User: The target is the bacterial pyruvate synthase subunit PorB: MIAAHDVPYVAQTTFVQNFKDLHIKSEKAIYTPGAAFLNIMAPCPRGWRYATPDIMEICKLGVETCYWPLFEVAEGKWILNYEPKKKLPIEEFLRPQGRFKHMFKKENEYLIEEFQKEVDRRWEELLFKCSR

The starting nanobody is: QVQLQESGGGLVQAGGSLRLSCAASGSSFDFFLMGWYRQAPGKEREFVATIFFFGITFYADSVKGRFTISRDNAKNTVYLQMNSLKPEDTAVYYCAVLGIGPGGFGRLRTYWGQGTQVTVSS

Where do they meet?

Model: Numbering runs sequentially along each chain, without an antibody scheme. The binder's CDR2 phenylalanines cover target Phe19, Leu22, His23 and Trp48, its framework meets target Glu27, Ile30 and Tyr31, and CDR3 reaches the target strand around Phe37. All structures and outcomes here come from a model's predictions, not from measurements.

User: What happens with Phe53 to Val and Leu108 to Pro in the binder?

Model: Phe53 rests against target Trp48 and Arg49, and Leu108 against target Leu38. Predicted affinity falls sharply, and no reliable pose emerges. Valine may cover too little surface, or proline may distort CDR3.

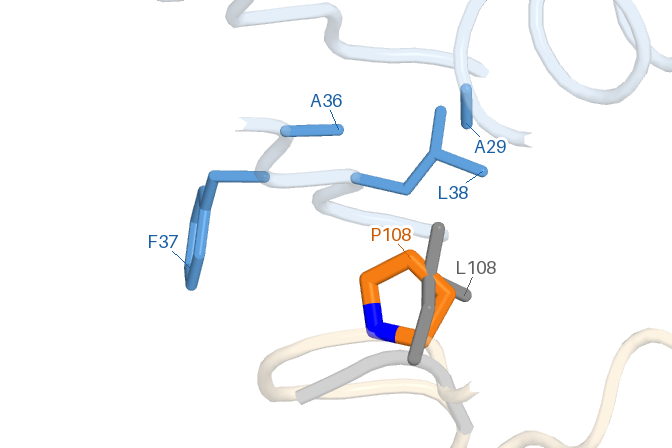
Leu108 to Pro near target Ala36, Phe37 and Leu38, with the old side chain gray, the new orange and the target blue. Throughout, dashed lines are the polar contacts of just the one model drawn; the discussion ignores those that don't recur across predictions.

User: And Phe52 to Tyr with Phe53 to Ser?

Model: Phe52 touches target Leu22 and His23, and Phe53 target Trp48 and Arg49. The variant is less likely to bind, by the model, and its placement is uncertain. Both substitutions add hydroxyls where nonpolar packing may be preferred.

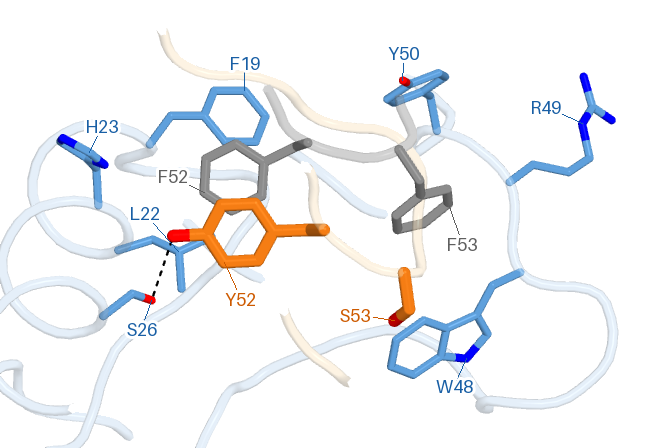
Phe52 to Tyr and Phe53 to Ser near target Leu22, His23 and Trp48.

User: What about Phe54 to Tyr and Thr110 to Phe?

Model: Phe54 contacts target Phe19 and Ala51; Thr110 meets target Ile30. Predicted affinity drops steeply, with no dependable pose. Either the added hydroxyl or the bulk at 110 could be responsible.

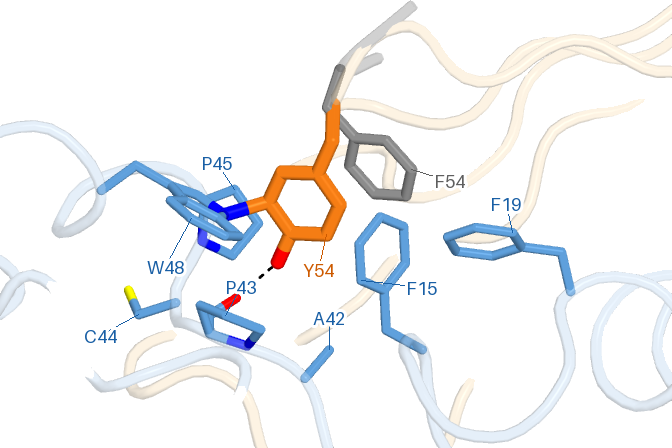
Phe54 to Tyr near target Phe15, Phe19 and Trp48.

User: Phe52 to Ile, Gly106 to Ile and Leu108 to Phe?

Model: Phe52 lies on target Leu22 and His23, Gly106 grazes target Phe37 and Leu38, and Leu108 meets that same leucine. The model finds binding less likely and cannot place the nanobody confidently. Larger CDR3 residues might crowd the strand.

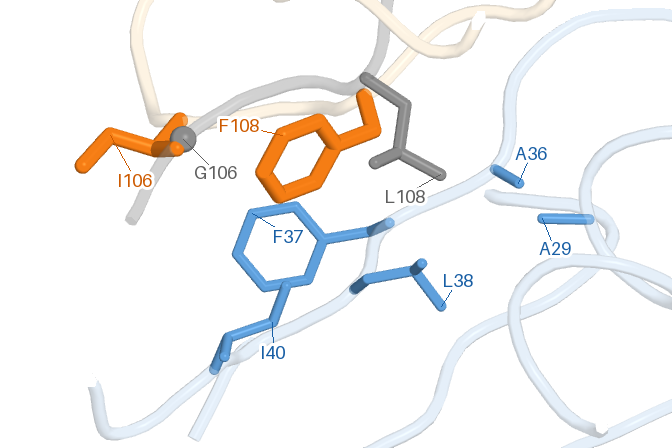
Leu108 to Phe and Gly106 to Ile near target Phe37, Leu38 and Ile40.

User: How do Phe58 to Ser and Leu98 to Tyr fare?

Model: Phe58 spans target Phe19, Lys20 and His23, while Leu98 touches target Ser26. Predicted affinity falls a long way, leaving the pose unresolved. Serine probably cannot replace the broad ring, and tyrosine may not fit.

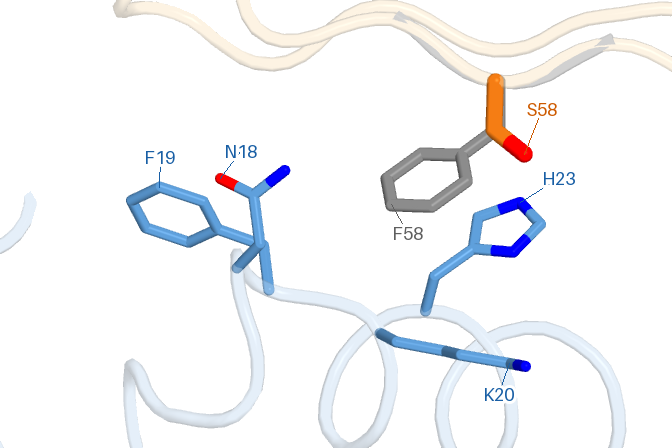
Phe58 to Ser, overlaid on the earlier pose, near target Phe19, Lys20 and His23.

User: Gly104 to Ile with Gly106 to Leu?

Model: Gly104 brushes target Trp48, and Gly106 target Phe37 and Leu38. Predicted affinity is about level, so the starting design remains the current lead. Neither new side chain finds much to touch. Gains elsewhere, around target Ala29 and Tyr31, may offset losses that include binder Asp30's salt bridge to target Arg49.

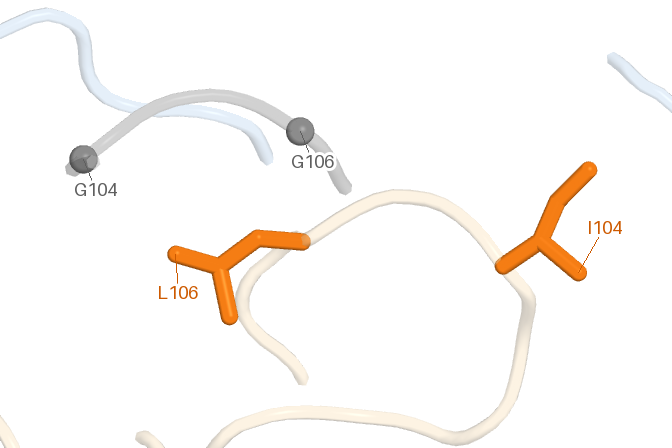
Gly104 to Ile and Gly106 to Leu, with the old binder overlaid on the new pose.

User: What of Phe58 to Arg and Phe105 to Tyr?

Model: Phe58 covers target Phe19, Lys20 and His23; Phe105 meets target Ile40. Binding becomes less likely, by the model. Arg58 still touches target His23 and forms a salt bridge with target Glu27, while Tyr105 only skims target Phe37. Binder Phe47 and Thr50 lose their hold on target His23. The new charge pair apparently cannot repay the lost contacts.

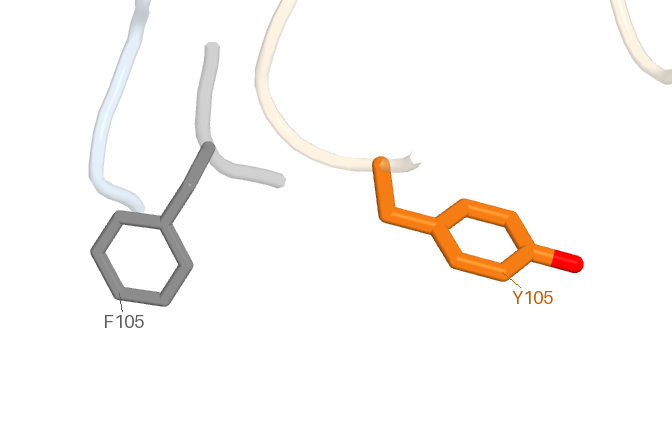
Phe105 to Tyr, with the old binder overlaid on the new pose.

User: Phe58 to His and Thr110 to Val?

Model: Phe58 sits on that same patch, and Thr110 on target Ile30. Predicted affinity falls heavily, without a trustworthy pose. Histidine may be too small and polar, or threonine's hydroxyl may matter.

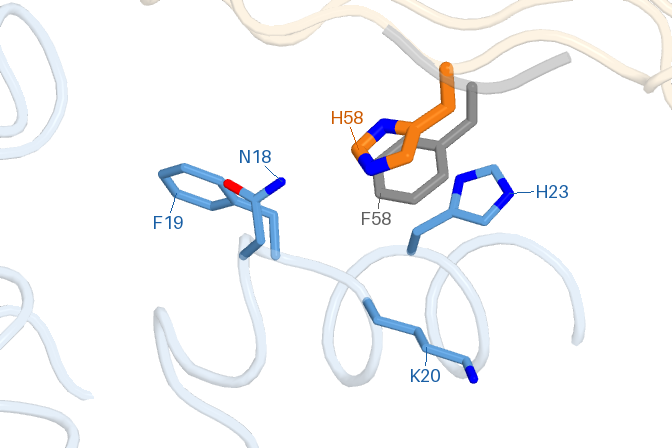
Phe58 to His near target Phe19, Lys20 and His23.

User: And Gly101 to Glu with Arg107 to Leu?

Model: Gly101 has no stable target contact, and Arg107 leans on target Phe37. Predicted affinity rises, making this the current lead. Glu101 finds no steady partner, while Leu107 lightly touches target Val7, Ala35, Ala36 and Phe37. Binder Thr110 gains a hydrogen bond to target Ala29's backbone, though binder Asp30 loses its salt bridge. Leucine plausibly suits this nonpolar patch, but neither substitution is tested alone.

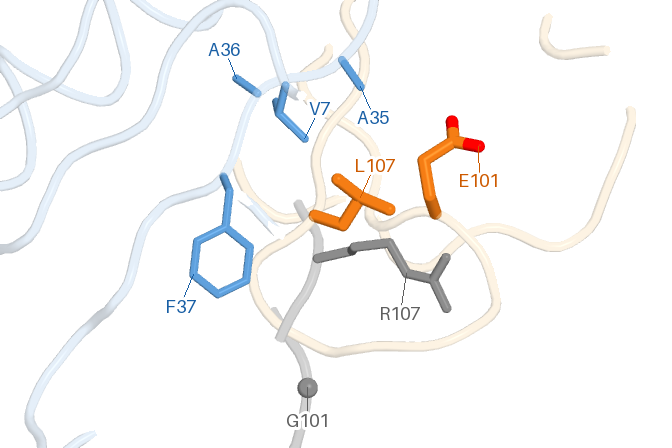
Arg107 to Leu and Gly101 to Glu, with target Val7, Ala35, Ala36 and Phe37.

User: Phe53 to Asn and Ile56 to Leu?

Model: Phe53 contacts target Trp48, and Ile56 target Phe19. By the model, this variant is less likely to bind than the current lead. Leu56 keeps its partner, Asn53 has no steady one, and binder Phe58 loses target Lys20. Lost aromatic packing is a likely cause.

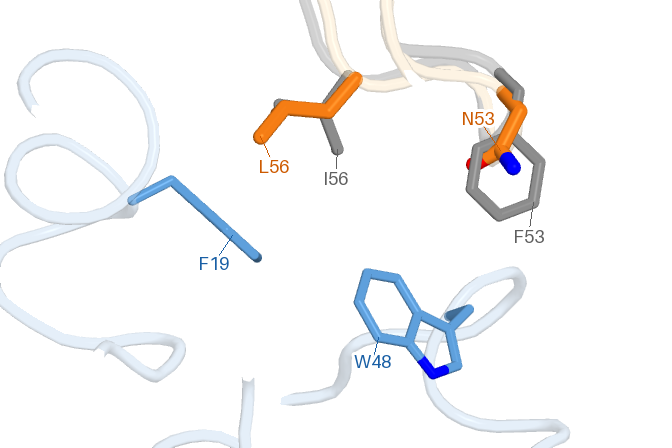
Ile56 to Leu and Phe53 to Asn near target Phe19 and Trp48.

User: What about Leu98 to Phe and Gly106 to Phe?

Model: In the current lead, Leu98 nestles against target Ser26, Ala29 and Ile30, and Gly106 shares a backbone hydrogen bond with target Leu38. Predicted affinity plunges, and the pose is uncertain. The rings may be too bulky here.

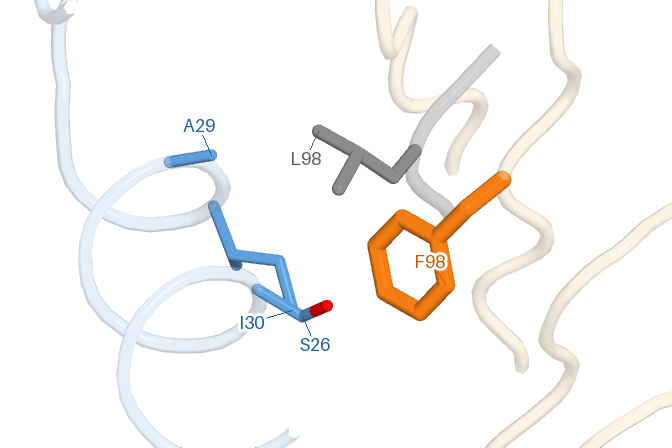
Leu98 to Phe near target Ser26, Ala29 and Ile30.

User: Gly106 to Arg with Arg109 to Val?

Model: Gly106 makes that backbone bond, and Arg109 touches target Gly34. The model rates binding far less likely and settles on no pose. Either substitution might disturb CDR3's alignment with the strand.

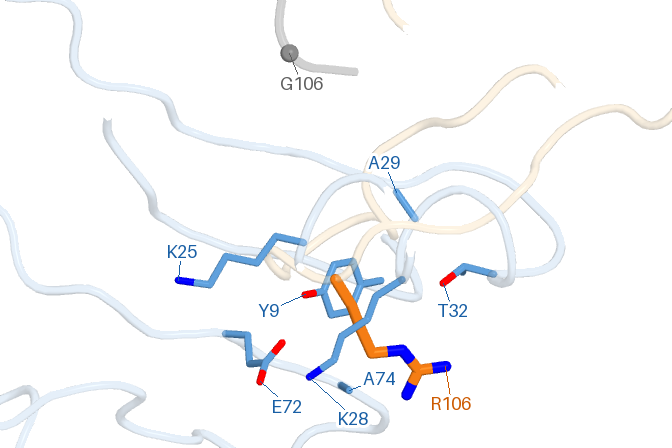
Gly106 to Arg, overlaid on the earlier pose, with target Lys25, Lys28 and Ala29.

User: Phe54 to Ser, Phe58 to Thr and Gly106 to Tyr?

Model: Phe54 meets target Phe19, Trp48 and Arg49, Phe58 covers target Phe19, Lys20 and His23, and Gly106 bonds to target Leu38. Predicted affinity falls greatly, with no reliable placement. Removing two CDR2 rings probably sacrifices much packing, though Tyr106 may contribute.

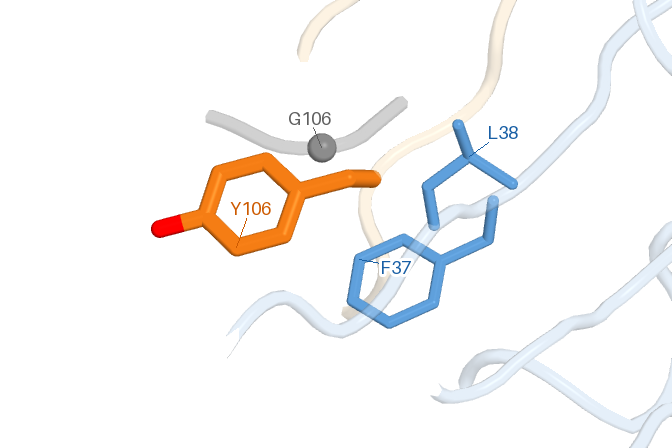
Gly106 to Tyr, overlaid on the earlier pose, near target Phe37 and Leu38.

User: How do Ile56 to Leu, Pro102 to Arg and Thr110 to Ser fare?

Model: Ile56 touches target Phe19, and Pro102 has no steady partner. Thr110 rests on target Ile30 and hydrogen-bonds to the backbone of target Ala29 and Ile30. The variant is more likely to bind, by the model, and becomes the current lead. Leu56 keeps its contact, Arg102 makes no lasting one, and Ser110 retains only those with target Ile30. Binder Leu107 now settles against target Val7. CDR3 may sit better, but the contacts do not single out a cause.

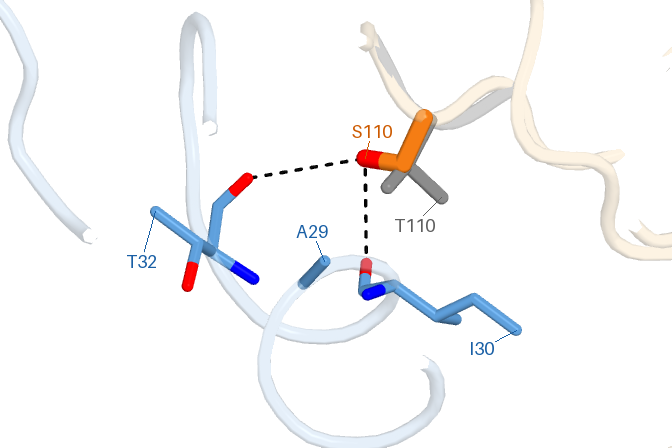
Thr110 to Ser near target Ala29, Ile30 and Thr32.

User: Phe58 to Leu, Leu108 to Met and Ser110 to Met?

Model: Phe58 spans target Phe19, Lys20 and His23. Leu108 touches target Leu38 and pairs backbones with target Ala36, while Ser110 bonds to target Ile30. Predicted affinity falls sharply. The nanobody docks differently, with Leu58 on target Phe19 and Met56, Met108 on target Ala42, and Met110 on target Leu22 and Ser26. Losing the ring or the hydroxyl may destabilize the earlier arrangement.

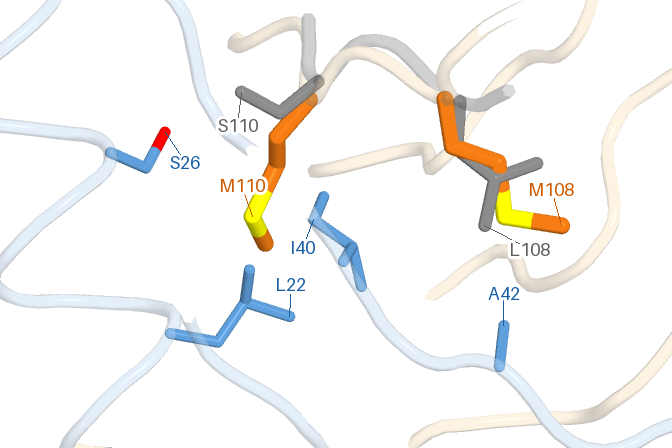
Leu108 to Met and Ser110 to Met near target Leu22, Ser26 and Ala42, with the old binder overlaid on the new pose.

User: And Leu56 to Val with Phe105 to Ser?

Model: Leu56 contacts target Phe19, while Phe105 now only grazes target Phe37. Predicted affinity rises, and both substitutions join the current lead. Val56 keeps its contact, and Ser105 has no steady one. Shedding an underused nonpolar ring may help, though the contacts leave the gain unexplained.

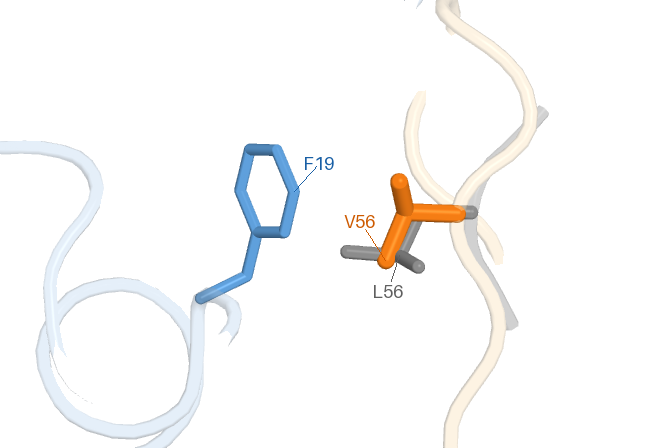
Leu56 to Val beside target Phe19.

User: Which design is best overall?

Model: That variant, whose sequence is: QVQLQESGGGLVQAGGSLRLSCAASGSSFDFFLMGWYRQAPGKEREFVATIFFFGVTFYADSVKGRFTISRDNAKNTVYLQMNSLKPEDTAVYYCAVLGIERGGSGLLRSYWGQGTQVTVSS

It carries Val56, Glu101, Arg102, Ser105, Leu107 and Ser110. Its modelled interface is confident, and its predicted affinity is far above the starting design's.

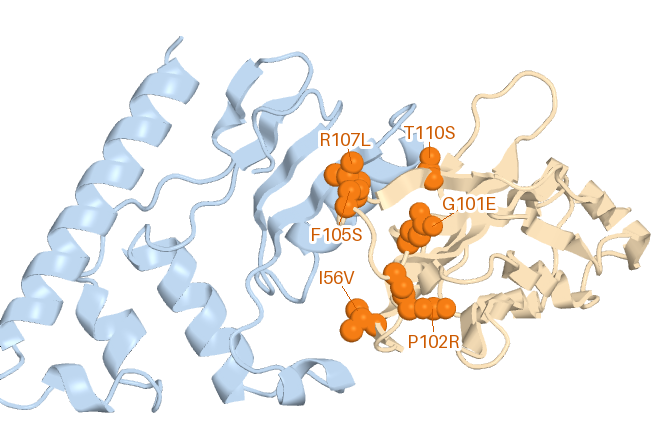
The final complex, with the target pale blue, the binder pale orange and the substituted side chains as orange spheres.

User: What does this target want from a binder?

Model: The predictions favor phenylalanines at binder positions 52, 53, 54 and 58, covering target Phe19, Leu22, His23 and Trp48, with an aliphatic residue at 56. In the best model, binder Tyr37 and Thr50 hydrogen-bond to target Glu27 and His23, respectively.

In CDR3, they favor leucine at 98 against the target helix, leucines at 107 and 108 along the strand, and a small hydroxyl side chain at 110 beside target Ile30. Positions 101, 102 and 105 accept polar or charged residues.

They argue against replacing the CDR2 phenylalanines or putting bulkier residues at 98 or 110, and no variant replacing Gly106 improves predicted binding. Since the substitutions always come in groups, each preference remains an inference.